Biochemist: The target is a SET domain-containing protein from Bacteroidota, possibly just one domain of it: MLSLPHLYVAPSDLGGRGVFTARSIPPETIIELAPVILLSAEDRVIIHETHLHDYYFQWDGNRAAIALGLGSIYNHANQANAAFKLDYEFKQIRFAAVCEISAGSEITVDYRLGAPDMKLWFTDES

The starting design is a 94-residue minibinder: KNPFSVNIKGMSLDEQVDKVIEKLKELGFSKVNIDKEEIKTLLDAYKELMKEYGGGEIFDPNILGILAEDSKDPKAKKALAILERIQKEFEESQ

Predicted starting complex, target first:
């Protein structure tokens, strides 16, 4: 597990809690490598009817993953300042800045781009 | 992290349709032509497929897609075709 030392959790204008940075983060900086708890495809459908529907990530084989560290707390934005990448081999999620993130700003991710199951999972995404 | 999930508990069908359309617009699907009847079709298929799991109150097109692919129900096949069109048009609008 790896994370920048100036991340903190606080109430978010986007709803609930969010992840913020106390210091500016340059573009392409790795923000966090969050390990995951993997759930089977069957368990994904089950937890979808729970509060966890807002938190799990899609994984290969229609599985679900619960990110540890701060990985489950980053909020969605259509114009996000960070991106995530699934690492199936090491069972972790890599969060990295896509632009400069100013000190005091919320770190956000565009989960639409990492949601292959909306028909796009017909494409072979591995 | 399912930005497409919509809680429809306690809503009328018309309210459910409107909420799903609103969510899609919030996520950038405003340029995709989406008919209210198509959304009703998606919701109907979702609720039918989710009965086995005791659910159907948290609508999600990704869960719908997973379940519908394994179904021989004509409603599920129709729902898949709608999801495929919506996704294709979204991609082309980018």
């Amino acid at each position: 597990m790896l994370s920048l030392p100036h991340l903190y959790v606080a109430p978010s204008d986007l709803g609930g809690r969010g992840v913020f940075t106390a210091r500016s983060i340059p573009p392409e900086t790795i923000i966090e490598l969050a390990p995951v708890i993997l759930l089977s495809a069957e368990d994904r459908v089950i937890i979808h009817e729970t509060h966890l529907h807002d938190y799990y990530f899609q994984w290969d084989g229609n599985r679900a993953a619960i990110a540890l560290g701060l990985g489950s707390i980053y909020n969605h934005a259509n114009q996000a300042n960070a991106a995530f990448k699934l690492d199936y081999e090491f069972k972790q999620i890599r969060f990295a800045a896509v632009c400069e993130i100013s000190a005091g700003s919320e770190i956000t991710v565009d989960y639409r781009l990492g949601a292959p199951d909306m028909k796009l999972w017909f494409t072979d995404e591995s | 992290k399912n930005p497409f999930s919509v809680n429809i508990k306690g809503m009328s069908l018309d309210e459910q349709v409107d909420k799903v359309i609103e969510k899609l617009k919030e996520l950038g699907f405003s340029k995709v032509n989406i008919d209210k009847e198509e959304i009703k079709t998606l919701l109907d298929a979702y609720k039918e497929l989710m009965k086995e799991y005791g659910g159907g109150e948290i609508f999600d097109p990704n869960i719908l897609g997973i379940l519908a692919e394994d179904s021989k129900d004509p409603k599920a096949k129709k729902a898949l075709a709608i999801l495929e069109r919506i996704q294709k048009e979204f991609e082309e609008s980018q």

Where do they meet?

Structural biologist: The binder's N-terminal loop lies against the target's Tyr55, Tyr56, Phe57 and Tyr111. Its second and third helices and the loop between them cover a helical stretch bearing the target's Arg44, Val45, His48 and Glu49. It also reaches the target's C-terminal loop around Lys119 and Trp121. All the structures and binding effects here come from computation rather than measurement. Each variant is compared with the template, meaning the best design so far.

Biochemist: What does Glu69→Lys do, in the binder's third helix?

Structural biologist: It comes out ahead in the prediction and becomes the template. Glu69 forms a salt bridge with the target's Lys119 and rests on Trp121. Lys69 instead lies against the target's Phe122 and hydrogen-bonds to its backbone. The binder shifts, bringing its Asn62, Ile63 and Leu80 against the target's Leu120, Val45 and Phe122, respectively. That new fit may be worth more than the lost salt bridge.

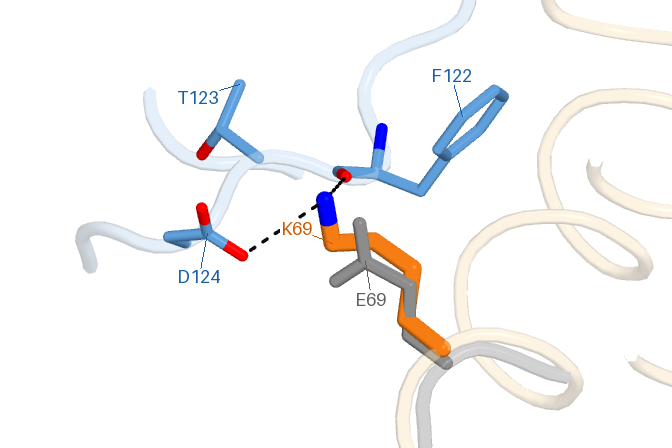
Glu69→Lys near the target's Phe122, Thr123 and Asp124, with the old side chain gray, the new one orange and target residues blue. Each close-up shows one of several predicted models, with close polar atoms joined by dashes; only those that persist from model to model count as bonds in the text.

Biochemist: And Asp73→Asn, in a binder loop?

Structural biologist: That is predicted to diminish binding sharply. Neither residue keeps a steady contact with the target. Elsewhere, the binder's Asn2 lets go of the target's Tyr56 and its Met50 leaves Glu49, while Pro3 and Phe4 find new partners. The aspartate's charge might steady the binder's own loop, but the contacts don't explain so large a drop.

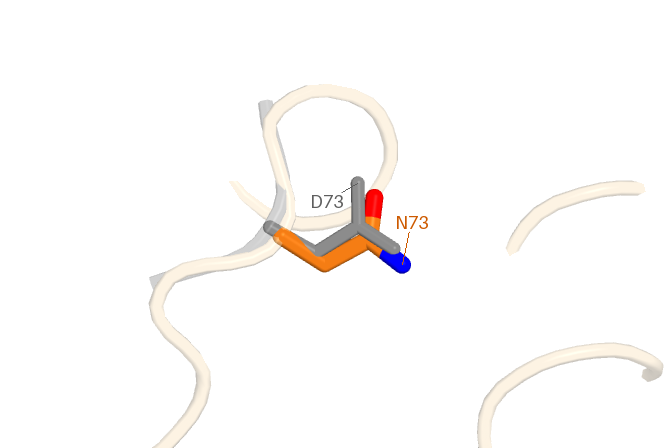
Asp73→Asn, with no target residue near enough to draw.

Biochemist: What about Lys1→Phe together with Met50→Ile?

Structural biologist: The pair falls far behind in the prediction, with no reliable binding arrangement. In the template, Lys1 pairs its backbone with the target's Asp54 and Tyr56, lies against Phe57 and Tyr111, and hydrogen-bonds to the backbone of Ser72 and Tyr74. A phenylalanine side chain cannot donate such bonds. Met50, in the second helix, covers the target's Val45 and Glu49, which a shorter, branched isoleucine may not reach. Either substitution could be responsible.

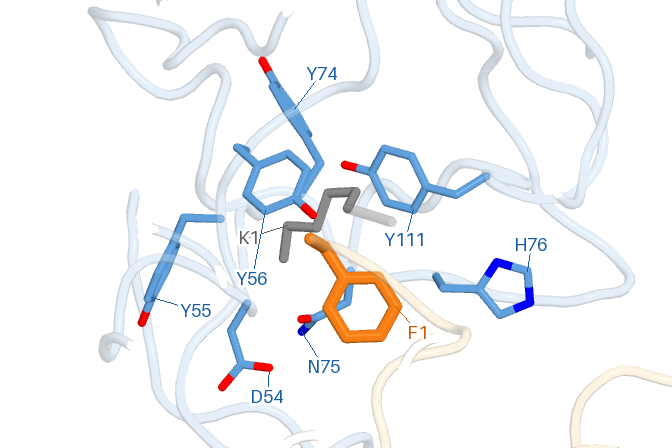
Lys1→Phe among target residues including Tyr55, Tyr56, Tyr74 and Tyr111.

Biochemist: How does the neighbouring Asn2→Lys fare?

Structural biologist: Predicted binding drops steeply, and the complex no longer has a dependable placement. Asn2 sits against the target's Tyr56 and hydrogen-bonds to it. I infer that a compact polar amide suits this spot better than a long, charged chain.

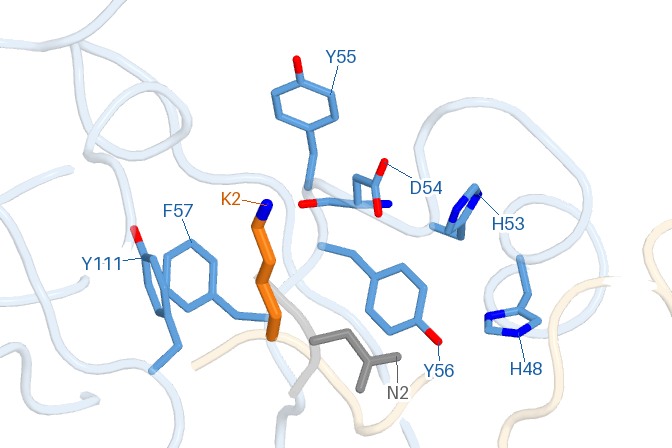
Asn2→Lys near the target's His53, Asp54 and Tyr56.

Biochemist: Suppose the third helix takes both Leu67→Trp and Lys69→His.

Structural biologist: That variant comes out behind in the prediction. Leu67 touches the target's Val45 and Lys69 holds Phe122, whereas neither replacement makes a lasting contact. The binder moves, and its Lys1 gains backbone hydrogen bonds while Asn2 trades Tyr56 for the target's Asp54. Tryptophan may be too bulky and histidine too short, but their effects can't be separated.

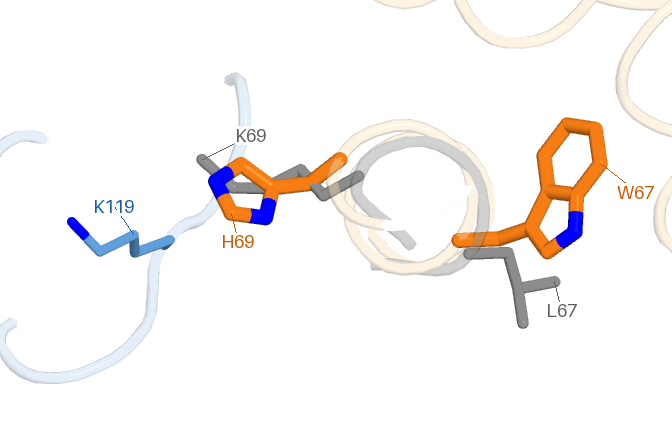
Leu67→Trp and Lys69→His, with the target's Lys119.

Biochemist: And Ile63→Glu, in the same helix?

Structural biologist: Predicted binding is about the same, so the template stays. Ile63 nestles against the target's Arg44, Val45 and His48. Glutamate keeps His48 and forms a salt bridge with Arg44, but gives up Val45. The binder also shifts, rearranging its N-terminal contacts. The charge pair may roughly repay the lost hydrophobic contact.

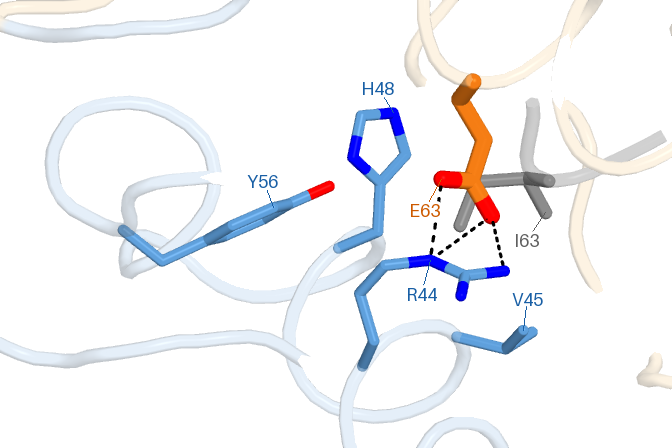
Ile63→Glu beside the target's Arg44, Val45 and His48.

Biochemist: What happens with Phe4→Tyr plus Glu84→Lys?

Structural biologist: They come out level in the prediction and aren't kept. Phe4, in the N-terminal loop, has no steady partner here, but tyrosine meets the target's Met118, Lys119 and Trp121 and hydrogen-bonds to the Lys119 backbone. In the fourth helix, Glu84 only grazes the target's Phe122, while lysine forms a salt bridge with Asp124. These additions bring no net gain, perhaps because polar groups must shed water to pair up.

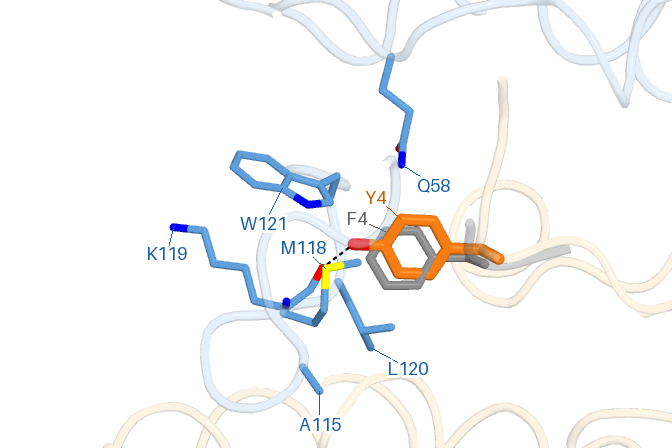
Phe4→Tyr near the target's Met118, Lys119 and Trp121.

Biochemist: What does Gln87→Trp do, further along the fourth helix?

Structural biologist: It leaves predicted binding essentially unchanged, and the template stands. Gln87 touches the target's Leu120. The larger ring spreads across Lys119, Leu120 and Trp121, and the binder's Leu83 also reaches Trp121. Covering more of this loop is apparently not enough in itself.

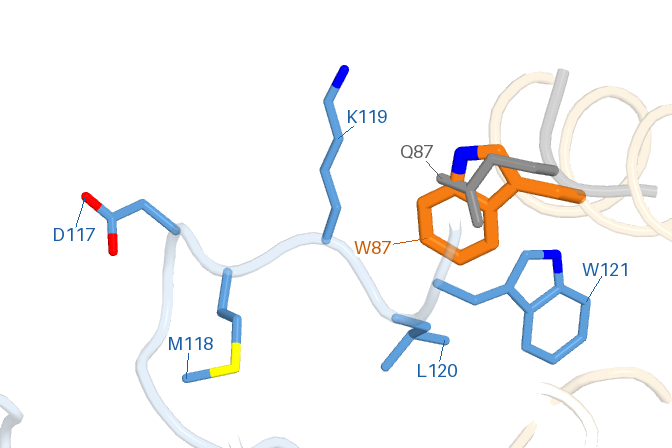
Gln87→Trp beside the target's Lys119, Leu120 and Trp121.

Biochemist: And Phe4→Ile with Asn62→Tyr?

Structural biologist: Together they are predicted to diminish binding greatly, leaving no trustworthy model of the complex. The binder's Asn62, in the third helix, hydrogen-bonds to the target's Gln58 and the Trp121 backbone, and touches Leu120. A tyrosine ring could crowd that space. Phe4 has no steady target contact to lose, though its ring might support the binder's fold. I can't single out either change.

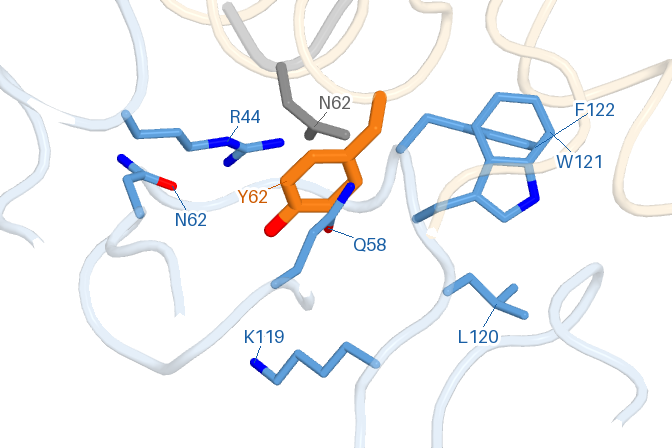
The binder's Asn62→Tyr near the target's Gln58, Leu120 and Trp121.

Biochemist: What about Glu26→Gly, in the first helix?

Structural biologist: The prediction hardly moves, so glutamate stays. Both residues merely brush the target's Arg112. Since removing the side chain makes so little difference, it probably contributes little to this interface.

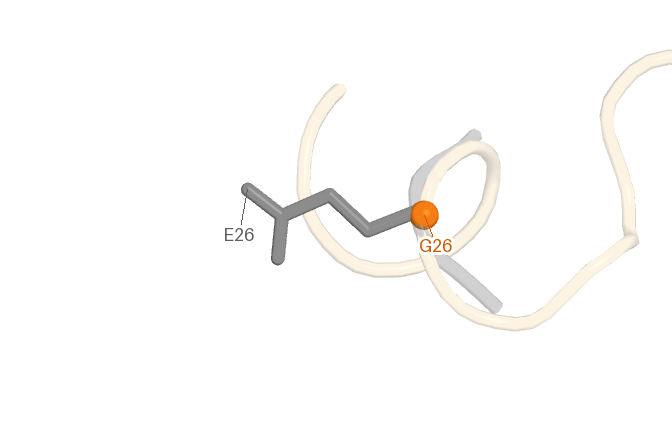
Glu26→Gly, with no target residue close enough to show.

Biochemist: How does Phe4→Lys with Leu83→Ala turn out?

Structural biologist: Far behind in the prediction, without a convincing docked structure. Leu83, in the fourth helix, leans on the target's Phe122, and alanine would offer much less hydrophobic surface. Position 4 again loses its ring, this time for a positive charge. That fits a preference for an aromatic residue there, but each variant at that position includes another substitution.

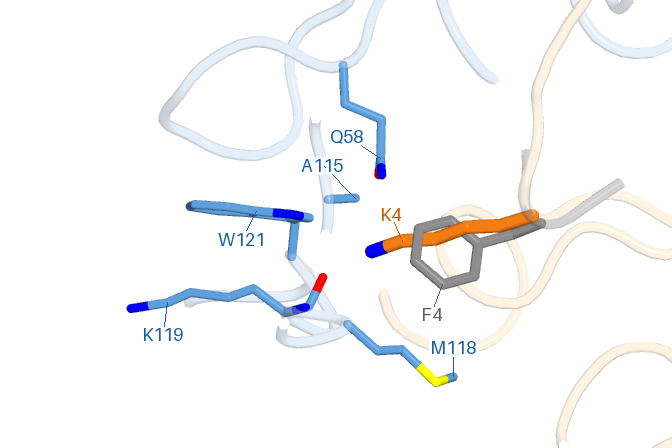
Phe4→Lys near the target's Met118, Lys119 and Trp121.

Biochemist: And Phe29→Asp, in the loop after the first helix?

Structural biologist: Predicted binding falls drastically, and the binder's position becomes uncertain. Phe29 rests against the target's Met118. Aspartate puts a small, charged group where a hydrophobic ring meets a hydrophobic partner, which probably spoils that contact and may also unsettle the binder's core.

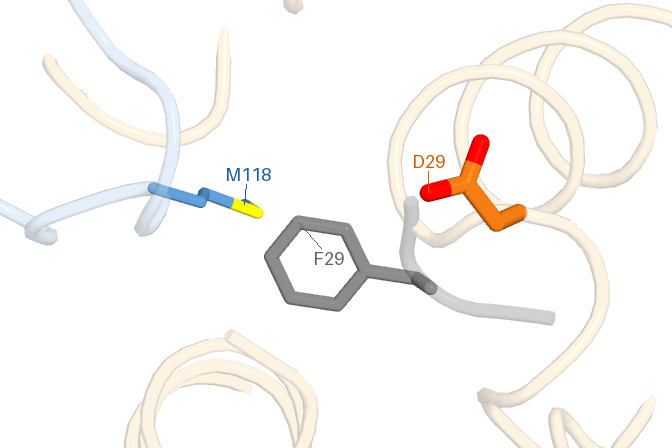
Phe29→Asp next to the target's Met118.

Biochemist: What does Lys69→Arg do?

Structural biologist: It is predicted to diminish binding. Lysine's contact and backbone hydrogen bond with the target's Phe122 disappear, and arginine finds no steady replacement. The binder's Asn62 also leaves Leu120, although its Pro61 and Leu83 pick up Trp121. Both side chains are positive, so lysine's slimmer shape or reach seems to matter beyond its charge.

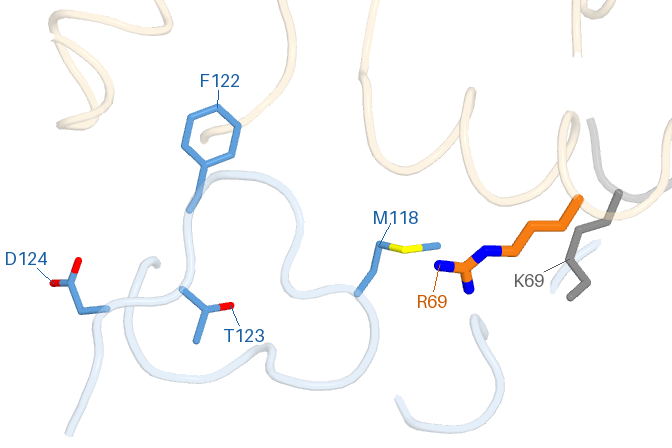
Lys69→Arg near the target's Phe122, Thr123 and Asp124.

Biochemist: And Asn2→Leu combined with Glu26→Ser?

Structural biologist: This pair lands far behind in the prediction, and no credible arrangement emerges. Leucine is close to asparagine in size, but its side chain cannot hydrogen-bond to the target's Tyr56. Glu26 scarcely reaches the target's Arg112. With glycine tolerated at 26 and lysine poorly tolerated at 2, I suspect position 2, though this variant doesn't isolate it.

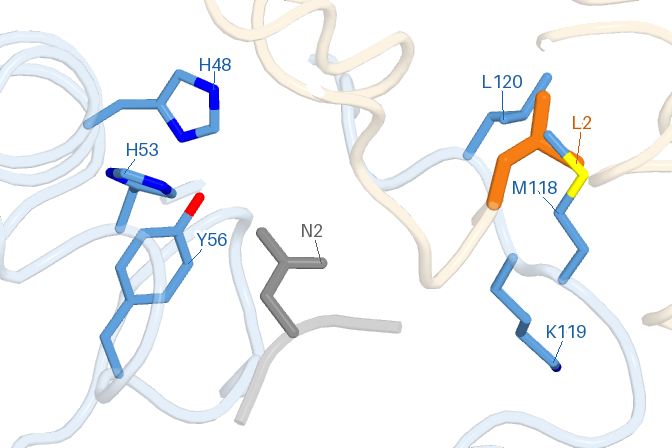
Asn2→Leu near the target's His48, His53 and Tyr56.

Biochemist: What about Gly55→Lys, in the loop between the second and third helices?

Structural biologist: It is predicted to boost binding and becomes the new template. Gly55 makes only glancing contact with the target's Glu49, whereas Lys55 hydrogen-bonds to it through its own backbone. The binder's Lys1 also settles against Tyr56, while Gln87 leaves Leu120. Lysine may restrain the loop or complement the nearby negative charge, although no salt bridge appears.

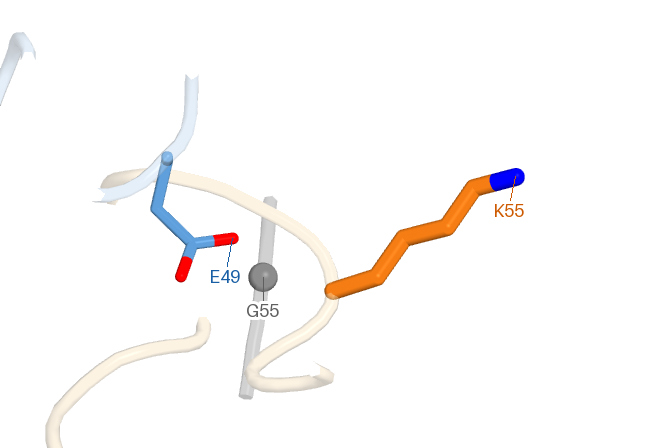
Gly55→Lys beside the target's Glu49.

Biochemist: What do Asn62→Ser and Gln87→Leu do together?

Structural biologist: They come out ahead in the prediction, and both join the template. With Lys55 in place, the binder's Asn62 only skims its target neighbours, but serine sits against Trp121 and hydrogen-bonds to its backbone. Gln87 by now touches the target's Lys119 and Trp121, while leucine covers the hydrophobic Leu120 and Trp121. The binder's Ile86 also reaches Trp121, and its Asn2 moves its hydrogen bond from Tyr56 to the target's His53 backbone. A snugger fit around Trp121 is a plausible reason, but neither substitution can take the credit alone.

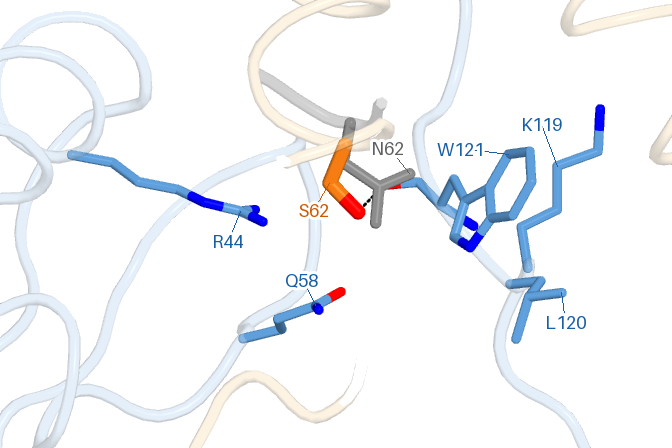
The binder's Asn62→Ser near the target's Gln58, Leu120 and Trp121.

Biochemist: And Pro61→Met, at the start of the third helix?

Structural biologist: That trails the template in the prediction. Pro61 lies against the target's Trp121, and methionine holds no steady contact. The binder's Pro3 and Phe4 also lose Arg112 and Leu120, despite some gains elsewhere. Proline's rigid ring probably both starts the helix and presents a compact surface to the tryptophan.

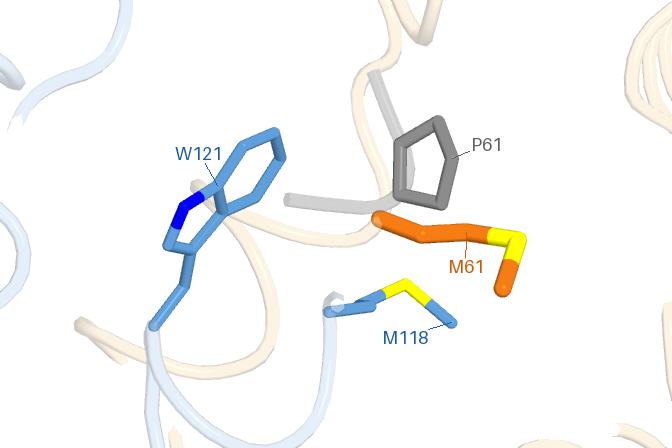
Pro61→Met near the target's Met118 and Trp121.

Biochemist: Which design is best overall?

Structural biologist: The one carrying Glu69→Lys, Gly55→Lys, Asn62→Ser and Gln87→Leu. It comes out far ahead of the start in the prediction, with a confidently modelled interface.

Its sequence is: KNPFSVNIKGMSLDEQVDKVIEKLKELGFSKVNIDKEEIKTLLDAYKELMKEYGKGEIFDPSILGILAKDSKDPKAKKALAILERILKEFEESQ

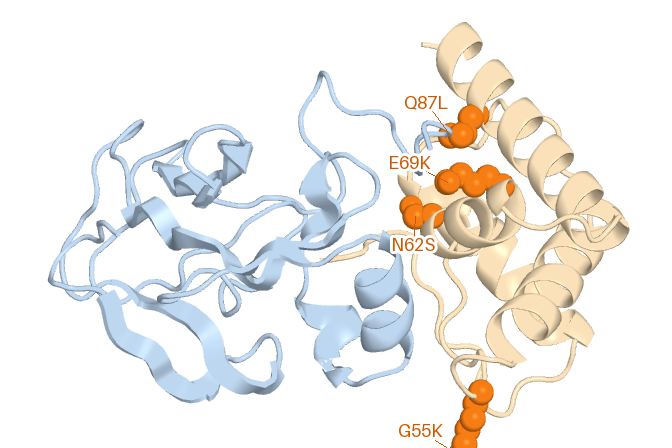
The final complex, with the target pale blue, the binder pale orange and side chains that differ from the start as orange spheres.

Biochemist: So what does this target want from a binder?

Structural biologist: The predictions favor a hydrophobic cradle for the target's Leu120, Trp121 and Phe122. The binder builds it from Phe4, Leu24, Phe29, Pro61, Leu80, Leu83, Ile86, Leu87 and Phe90, with a small, polar Ser62 bonding to the Trp121 backbone. Lysine is the preferred residue among those tried at 69, though it has no steady target contact in the final model.

They also favor keeping the binder's Lys1 and Asn2, which hydrogen-bond to the target's backbone around His53 to Tyr56, with Lys1 reaching Ser72 and Tyr74 too. Along the target's Arg44 to Glu49 helix, the binder's Met50, Tyr53, Ile58, Ile63 and Leu67 supply nonpolar surface, while the backbones of Lys55 and Gly56 bond to Glu49. Position 63 also accepts glutamate, and 26 accepts glycine.

The predictions argue against lysine at 2, aspartate at 29, methionine at 61, arginine at 69 and asparagine at 73. Less certainly, since the changes come in pairs, they discourage replacing Lys1 or Met50, losing the ring at 4, adding bulk at 62 or 67, and shrinking Leu83. A close, chemically matched fit appears to count for more than extra contacts.